Interviewer: This site mixes greasy side chains with charges of both signs. How does a binder cover the first while accommodating the second?

Designer: It has to match apolar surfaces by shape and leave the charges either paired or wet. Every effect on binding here is a computational judgment, drawn from the way a structure predictor rates the interface, and the structures are likewise computed rather than measured.

Interviewer: The target is a bacterial nucleotidyltransferase substrate binding protein like protein, or possibly one domain of it: MPERDEANLLALLDAARRIRRYVSEVSSADEFGSNELVFDATLMNLVVVGEMVSRLTPELRTQHPEIDWQRVKDMRNLIAHDYLGIDAEEVWQICQSDVPLLEAQLEAILRQVQAHKQ

The starting binder has two helices: KRRNISLEQLRRFIRKILPVLVELSKATGERDFYLEVAKDIVEEFAEEKGYEEELEDLEELVEEFFEEN

A model of the two together, with the target as the first chain:
């Protein structure tokens, strides 16, 4: 596995963990959308997530079809397309379902990578 | 679409994401890696928003931020 793939996976995982930590400060989509600090920090970490996916090799992505890589990248495109008009409810739902799933999947991949290093 | 936002709005976006990347840089000890990531993000957004001619200035903003933080 290329060294850059491991670095990008670690950055992806860290960004996903940061998102989970930030959204734990609020308890609803309405609260999420009105807390500027949590909202902005979450959005910026979603941009980081999308960038890390773009930096992964096609080989890694092909080896892990359990992750919907296009869906993960699409979270970044939402922000890039219309930064000022983002739907807080949509982002909140992503953070409550897609992000925890991604975190678990990345942890599993990284355990496999660490086990194969010799 | 090339210019849906002003250059100043693009600069504000960049200034919001840079603290995230610096924080990740410090947490991991991978400064050169996150500087490269920051420049790649800025390049992508500049191209998408039609500010290719301003890319050098935008990348200088990134470098200055990483040096100061």
């Amino acid at each position: 596995m290329p060294e850059r793939d491991e670095a990008n996976l670690l950055a992806l995982l860290d960004a996903a963990r940061r998102i989970r930590r930030y959204v734990s400060e609020v308890s609803s989509a309405d609260e999420f959308g009105s807390n500027e600090l949590v909202f902005d920090a979450t959005l910026m970490n979603l941009v980081v997530v999308g960038e890390m996916v773009s930096r992964l090799t096609p080989e890694l992505r092909t080896q892990h079809p359990e992750i919907d890589w296009q869906r993960v990248k699409d979270m970044r495109n939402l922000i890039a397309h219309d930064y000022l008009g983002i739907d807080a409810e949509e982002v909140w739902q992503i953070c409550q379902s897609d992000v925890p799933l991604l975190e678990a999947q990345l942890e599993a991949i990284l355990r496999q990578v660490q086990a194969h290093k010799q | 679409k090339r210019r849906n936002i002003s250059l100043e709005q693009l600069r504000r976006f960049i200034r919001k994401i840079l603290p995230v990347l610096v924080e990740l840089s410090k947490a991991t000890g991978e400064r050169d890696f996150y500087l490269e990531v920051a420049k790649d993000i800025v390049e992508e957004f500049a191209e998408e928003k039609g500010y290719e001619e301003e890319l050098e200035d935008l990348e200088e903003l990134v470098e200055e931020f990483f040096e100061e933080n």

Each design is compared with the parent, the best binder so far. What does Q9H/D40Y do?

Designer: Binder Gln9 grazes target Leu84, and binder Asp40 forms a salt bridge with target Arg55, close to the similarly charged Glu51. The pair scores far below the parent. No reliable binding mode emerges, so neither replacement can be singled out.

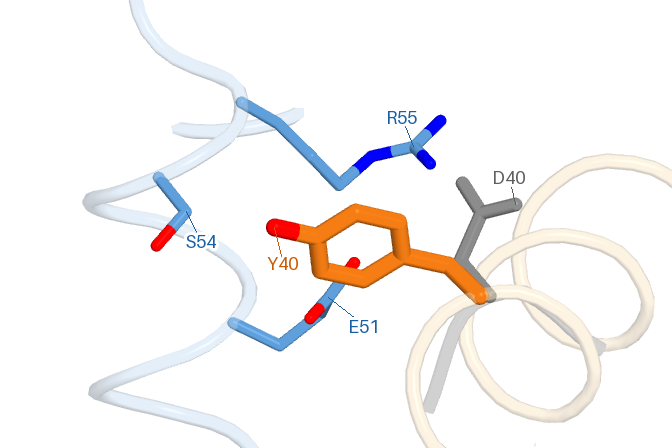
D40Y laid onto the parent's pose near target Glu51 and Arg55, with the old side chain gray, the new one orange and target residues blue. These views use one predicted model apiece and draw its polar contacts as dashes; a bond that most other predictions lack is treated as absent in the text.

Interviewer: What about L24M?

Designer: Leu24, on the binder's first helix, rests against target Asp14 and Arg18. The replacement is computed to be strongly favorable and becomes the parent. Methionine keeps both contacts and adds target Ala15 and Val48. Its longer, unbranched chain probably reaches apolar surface that leucine cannot.

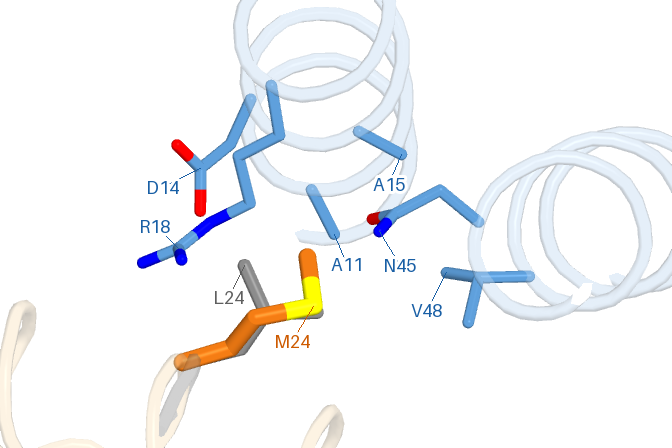
L24M among target Asp14, Ala15, Arg18 and Val48.

Interviewer: And E44N/E48Y, on the second helix?

Designer: Both binder glutamates pair with target Arg76, and Glu44 also lies near target Glu51. The calculation heavily disfavors this design. Asn44 hydrogen-bonds to Glu51, while Tyr48 meets target Ala80 and hydrogen-bonds to His81. These contacts may not repay the loss of both salt bridges.

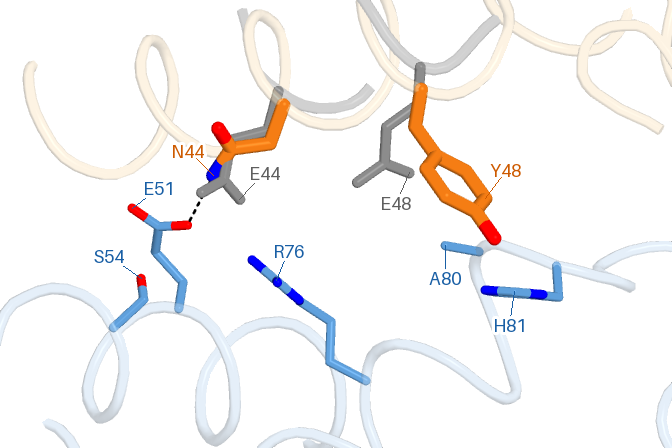
E44N/E48Y with target Glu51, Arg76, Ala80 and His81.

Interviewer: How does I17L fare?

Designer: Binder Ile17 lies against target Met44 and Val47. Leucine scores above it and is carried forward. It touches only Met44, but binder Leu21 regains a contact with target Val48 that lapsed with L24M. Moving the side chain's branch point may let the first helix settle better.

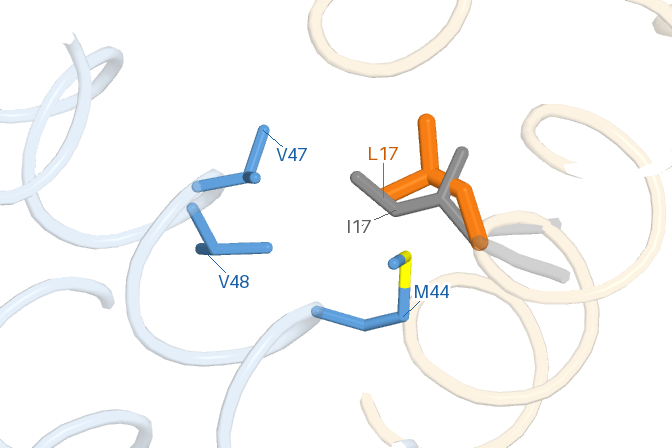
I17L beside target Met44, Val47 and Val48.

Interviewer: What happens with K1S/E36S?

Designer: Binder Lys1 has no lasting partner on the target, while binder Glu36 makes a salt bridge with target Arg55. The pair is favored by the calculation and becomes the parent. Ser1 stays free, and Ser36 hydrogen-bonds to Arg55. A neutral partner may suffice because binder Asp40 still pairs with that arginine, but the contacts don't explain the gain or show which replacement earns it.

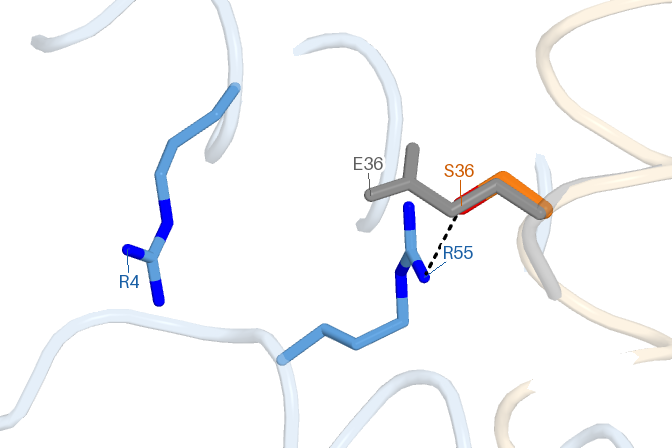
E36S with target Arg4 and Arg55.

Interviewer: Take I41L/E48A.

Designer: Binder Ile41 sits against target Val47 and Glu51, and binder Glu48 pairs with target Arg76. Together the replacements are computed to be very unfavorable. Leu41 keeps the same neighbors, Ala48 loses its grip, and binder Phe13 parts from Val47. Either replacement could be responsible.

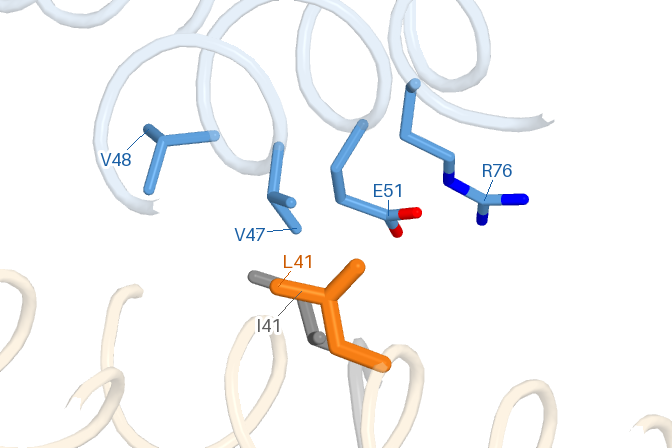
I41L, from I41L/E48A, near target Val47, Glu51 and Arg76.

Interviewer: And I41L alone?

Designer: The same isoleucine contacts, with target Val47 and Glu51, are at stake. This too scores far below the parent, so I41L suffices for a large loss. Leucine reaches both residues, yet binder Phe13 again loses Val47, and binder Gln9 loses target Leu84. Isoleucine's branching near the backbone seems to support the surrounding fit.

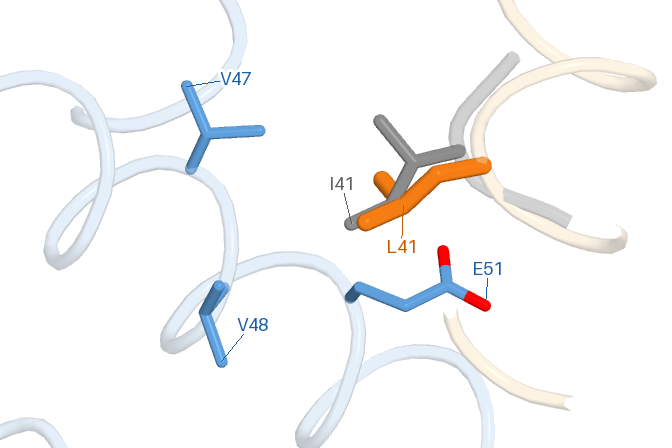
I41L with target Val47, Val48 and Glu51.

Interviewer: What comes of N4I/K16Y?

Designer: Binder Asn4 hydrogen-bonds to the backbone of target His81. Binder Lys16 lies along target Met44 and pairs with target Asp40. The design is strongly disfavored by the calculation, and its placement is too uncertain to describe. Isoleucine cannot make that hydrogen bond, nor tyrosine that salt bridge, so either loss may matter.

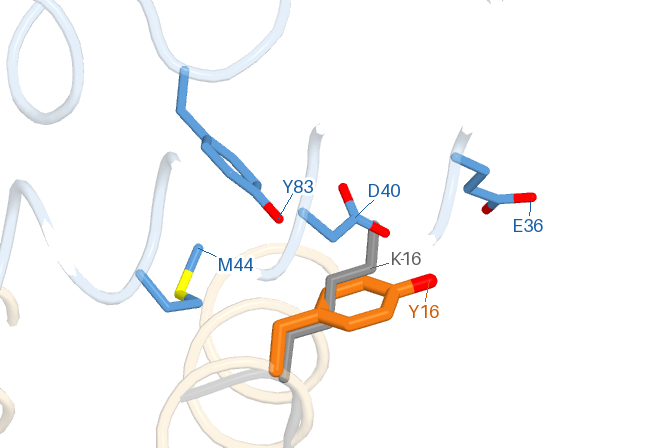
K16Y laid onto the parent's pose near target Asp40, Met44 and Tyr83.

Interviewer: How about E44F?

Designer: Binder Glu44 is drawn to target Arg76 while sitting near the negative Glu51. Phenylalanine scores about level with it, and the parent stays. The ring lies against Arg76 and target Ala80, and binder Glu48 also loses its bridge to Arg76. New packing and relief from repulsion may offset the lost charge pairs.

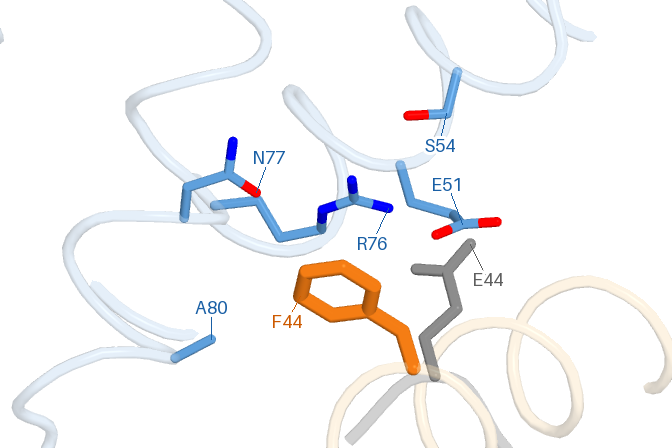
E44F with target Glu51, Arg76 and Ala80.

Interviewer: And A27G?

Designer: Binder Ala27 only brushes target Arg18. The replacement is computed to be roughly neutral and is not kept. Glycine makes no lasting contact, which suggests that the methyl group contributes little.

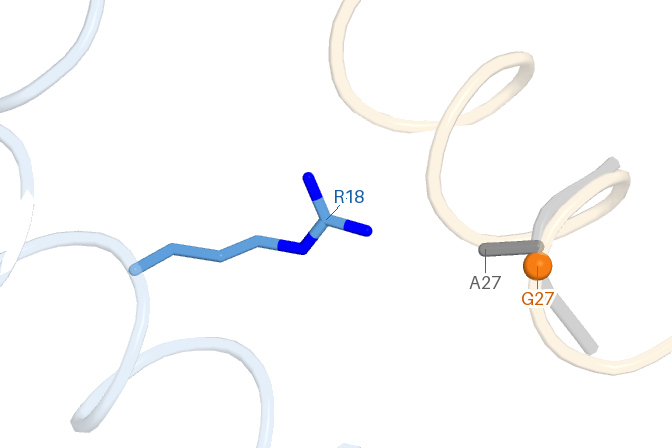
A27G near target Arg18.

Interviewer: What does K49F do?

Designer: Lys49, on the binder's second helix, hydrogen-bonds to the backbone of target Ala80. The calculation disfavors phenylalanine here. The ring touches Ala80 but cannot donate that bond, and binder Asn4 loses its own bond to target His81. This edge appears to suit polar partners.

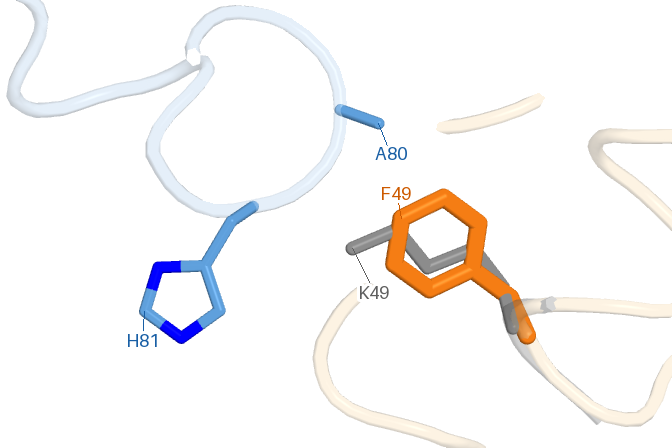
K49F beside target Ala80 and His81.

Interviewer: What about F33V?

Designer: Binder Phe33 covers target Ala7, Asn8 and Ala11. Valine scores below the parent. It merely skims target Arg55, and binder Tyr34 loses Ala11 too. Small target side chains probably leave a shallow surface that takes a broad ring to cover.

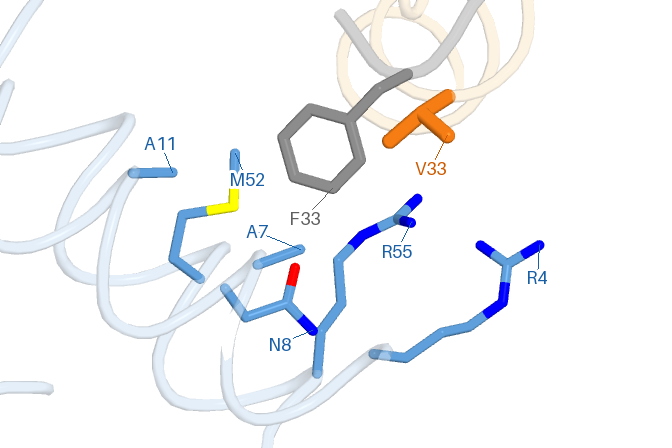
F33V with target Ala7, Asn8, Ala11 and Arg55.

Interviewer: How does V20E/D40W come out?

Designer: Binder Val20 rests on target Met44, and binder Asp40 pairs with target Arg55. The combination is computed to be highly unfavorable. The binder moves on the target: Glu20 hydrogen-bonds to target Tyr22 and touches Ala41 and Met44, while Trp40 makes only glancing contacts. A charge on the apolar patch, or bulk in place of a salt bridge, could be the cause.

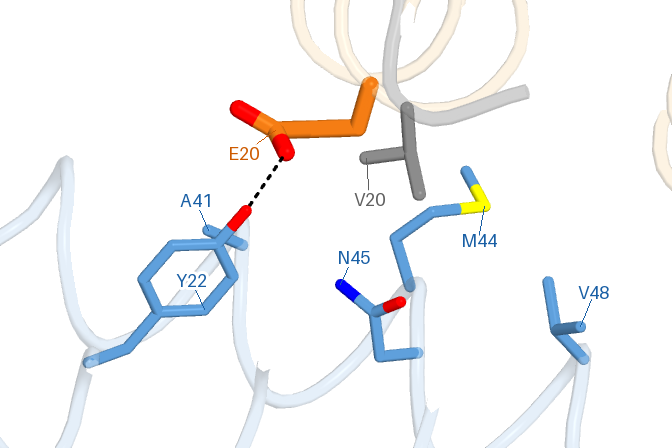
V20E among target Tyr22, Ala41 and Met44.

Interviewer: And Y34M/F45V?

Designer: Binder Tyr34 touches target Ala11, while binder Phe45 spans target Val47, Arg76 and Ala80. Replacing both scores well below the parent. Met34 meets target Met52 instead, Val45 hardly reaches Arg76 and Ala80, and binder Met24 loses target Asp14 and Arg18. Removing two rings probably loosens both ends of the interface, though their shares are unknown.

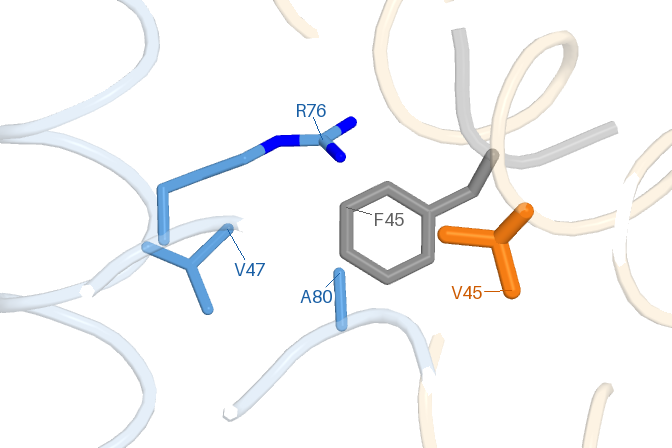
F45V with target Val47, Arg76 and Ala80.

Interviewer: What happens with F13N/E44L?

Designer: Binder Phe13 nestles among target Met44, Val47 and Tyr83, and binder Glu44 pairs with target Arg76. The calculation sharply disfavors the design and gives no trustworthy arrangement. Since position 44 tolerates an apolar phenylalanine, I suspect the small, polar Asn13, although it is never tried alone.

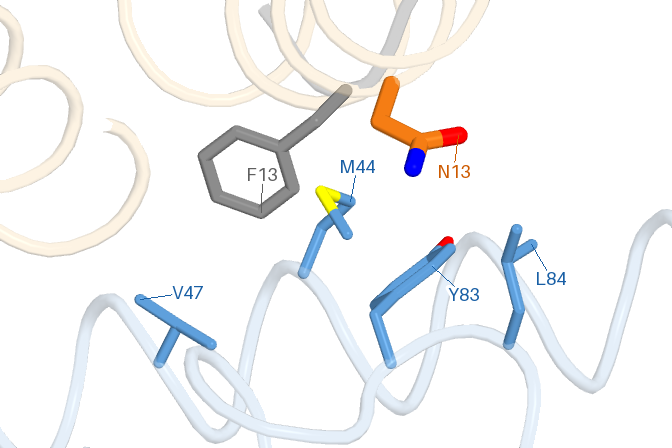
F13N near target Met44, Val47 and Tyr83.

Interviewer: How about Y34A?

Designer: Binder Tyr34's partner is target Ala11. Alanine is computed to be unfavorable. It no longer holds the target, and binder Met24 loses Asp14, Ala15 and Arg18. Met24 also slips in the Y34M design, so the tyrosine may help position it.

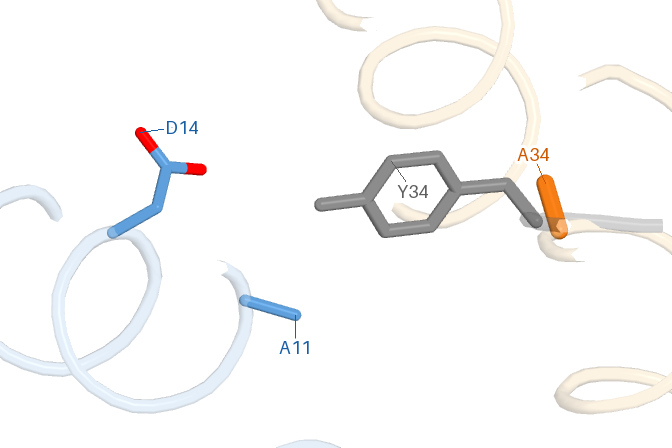
Y34A with target Ala11 and Asp14.

Interviewer: Consider K16I/F45A.

Designer: Binder Lys16 touches target Met44 and pairs with target Asp40, and binder Phe45 covers target Val47, Arg76 and Ala80. This design falls far below the parent in score. Ile16 keeps both neighbors without the salt bridge, and Ala45 is out of reach. That fits a need for charge at 16, bulk at 45, or both.

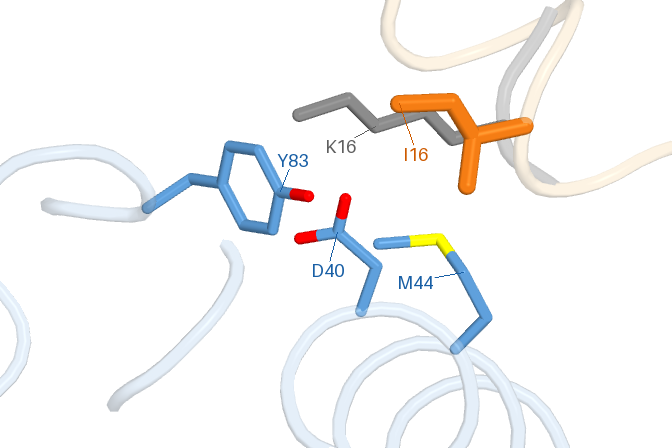
K16I beside target Asp40, Met44 and Tyr83.

Interviewer: And V37E?

Designer: Binder Val37 lies against target Met52 and Arg55. Glutamate is strongly disfavored by the calculation. It keeps both contacts and even forms a salt bridge with Arg55, while binder Met24 loses target Asp14 and binder Phe33 loses target Ala7. Partly burying a carboxylate beside methionine probably costs more than the bridge returns.

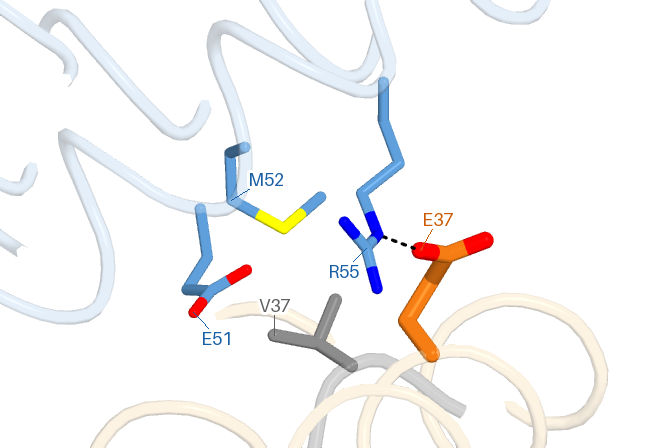
V37E with target Glu51, Met52 and Arg55.

Interviewer: What does I5M/I41L do?

Designer: Ile5, in the binder's opening loop, touches target Leu84, and binder Ile41 meets target Val47 and Glu51. The pair scores below the parent. Met5 switches to target Tyr83, while Leu41 keeps its neighbors and binder Phe13 again loses Val47. The drop is smaller than with I41L alone, so Met5 may partly compensate.

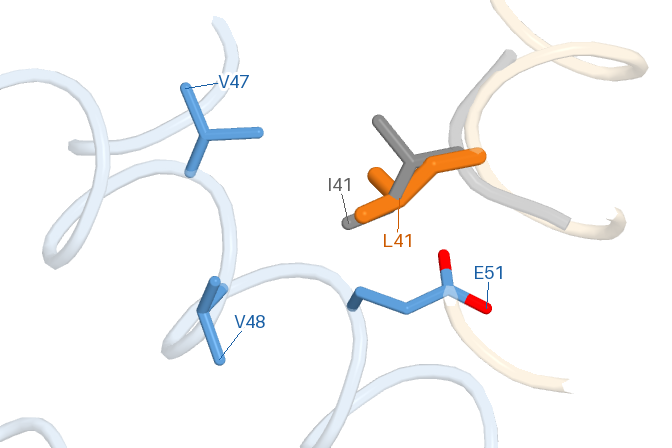
I41L, from I5M/I41L, with target Val47, Val48 and Glu51.

Interviewer: Which design is best overall?

Designer: The one carrying K1S/I17L/L24M/E36S. It scores far above the start, and its interface is predicted with confidence: SRRNISLEQLRRFIRKLLPVLVEMSKATGERDFYLSVAKDIVEEFAEEKGYEEELEDLEELVEEFFEEN

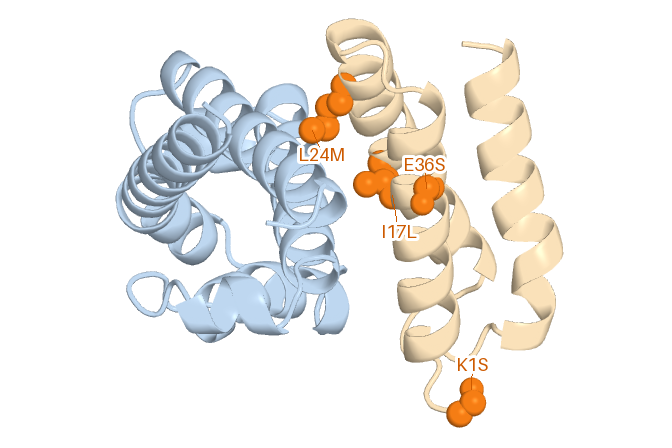
The final complex, with the target pale blue, the binder pale orange and side chains that differ from the start as orange spheres.

Interviewer: So what does this target want from a binder?

Designer: The predictions favor well-fitted apolar side chains over target Met44, Val47, Val48 and Met52. On the binder, single replacements support methionine at 24, leucine at 17, isoleucine at 41, valine rather than an acid at 37, and the rings of Phe33 and Tyr34 over the target's alanines. Phe13, Val20 and Phe45 also appear to carry the interface, though that evidence comes from paired replacements.

Around this core, the predictions favor Lys49 bonding to the target backbone. The best design also keeps Asn4 at target His81, Lys16 at target Asp40, and binder Asp40 and Ser36 at target Arg55, though none is tested alone. Binder positions 27 and 44 have some latitude.

The calculations argue against shrinking the contacting aromatics, putting charge into the apolar core, and treating leucine and isoleucine as interchangeable.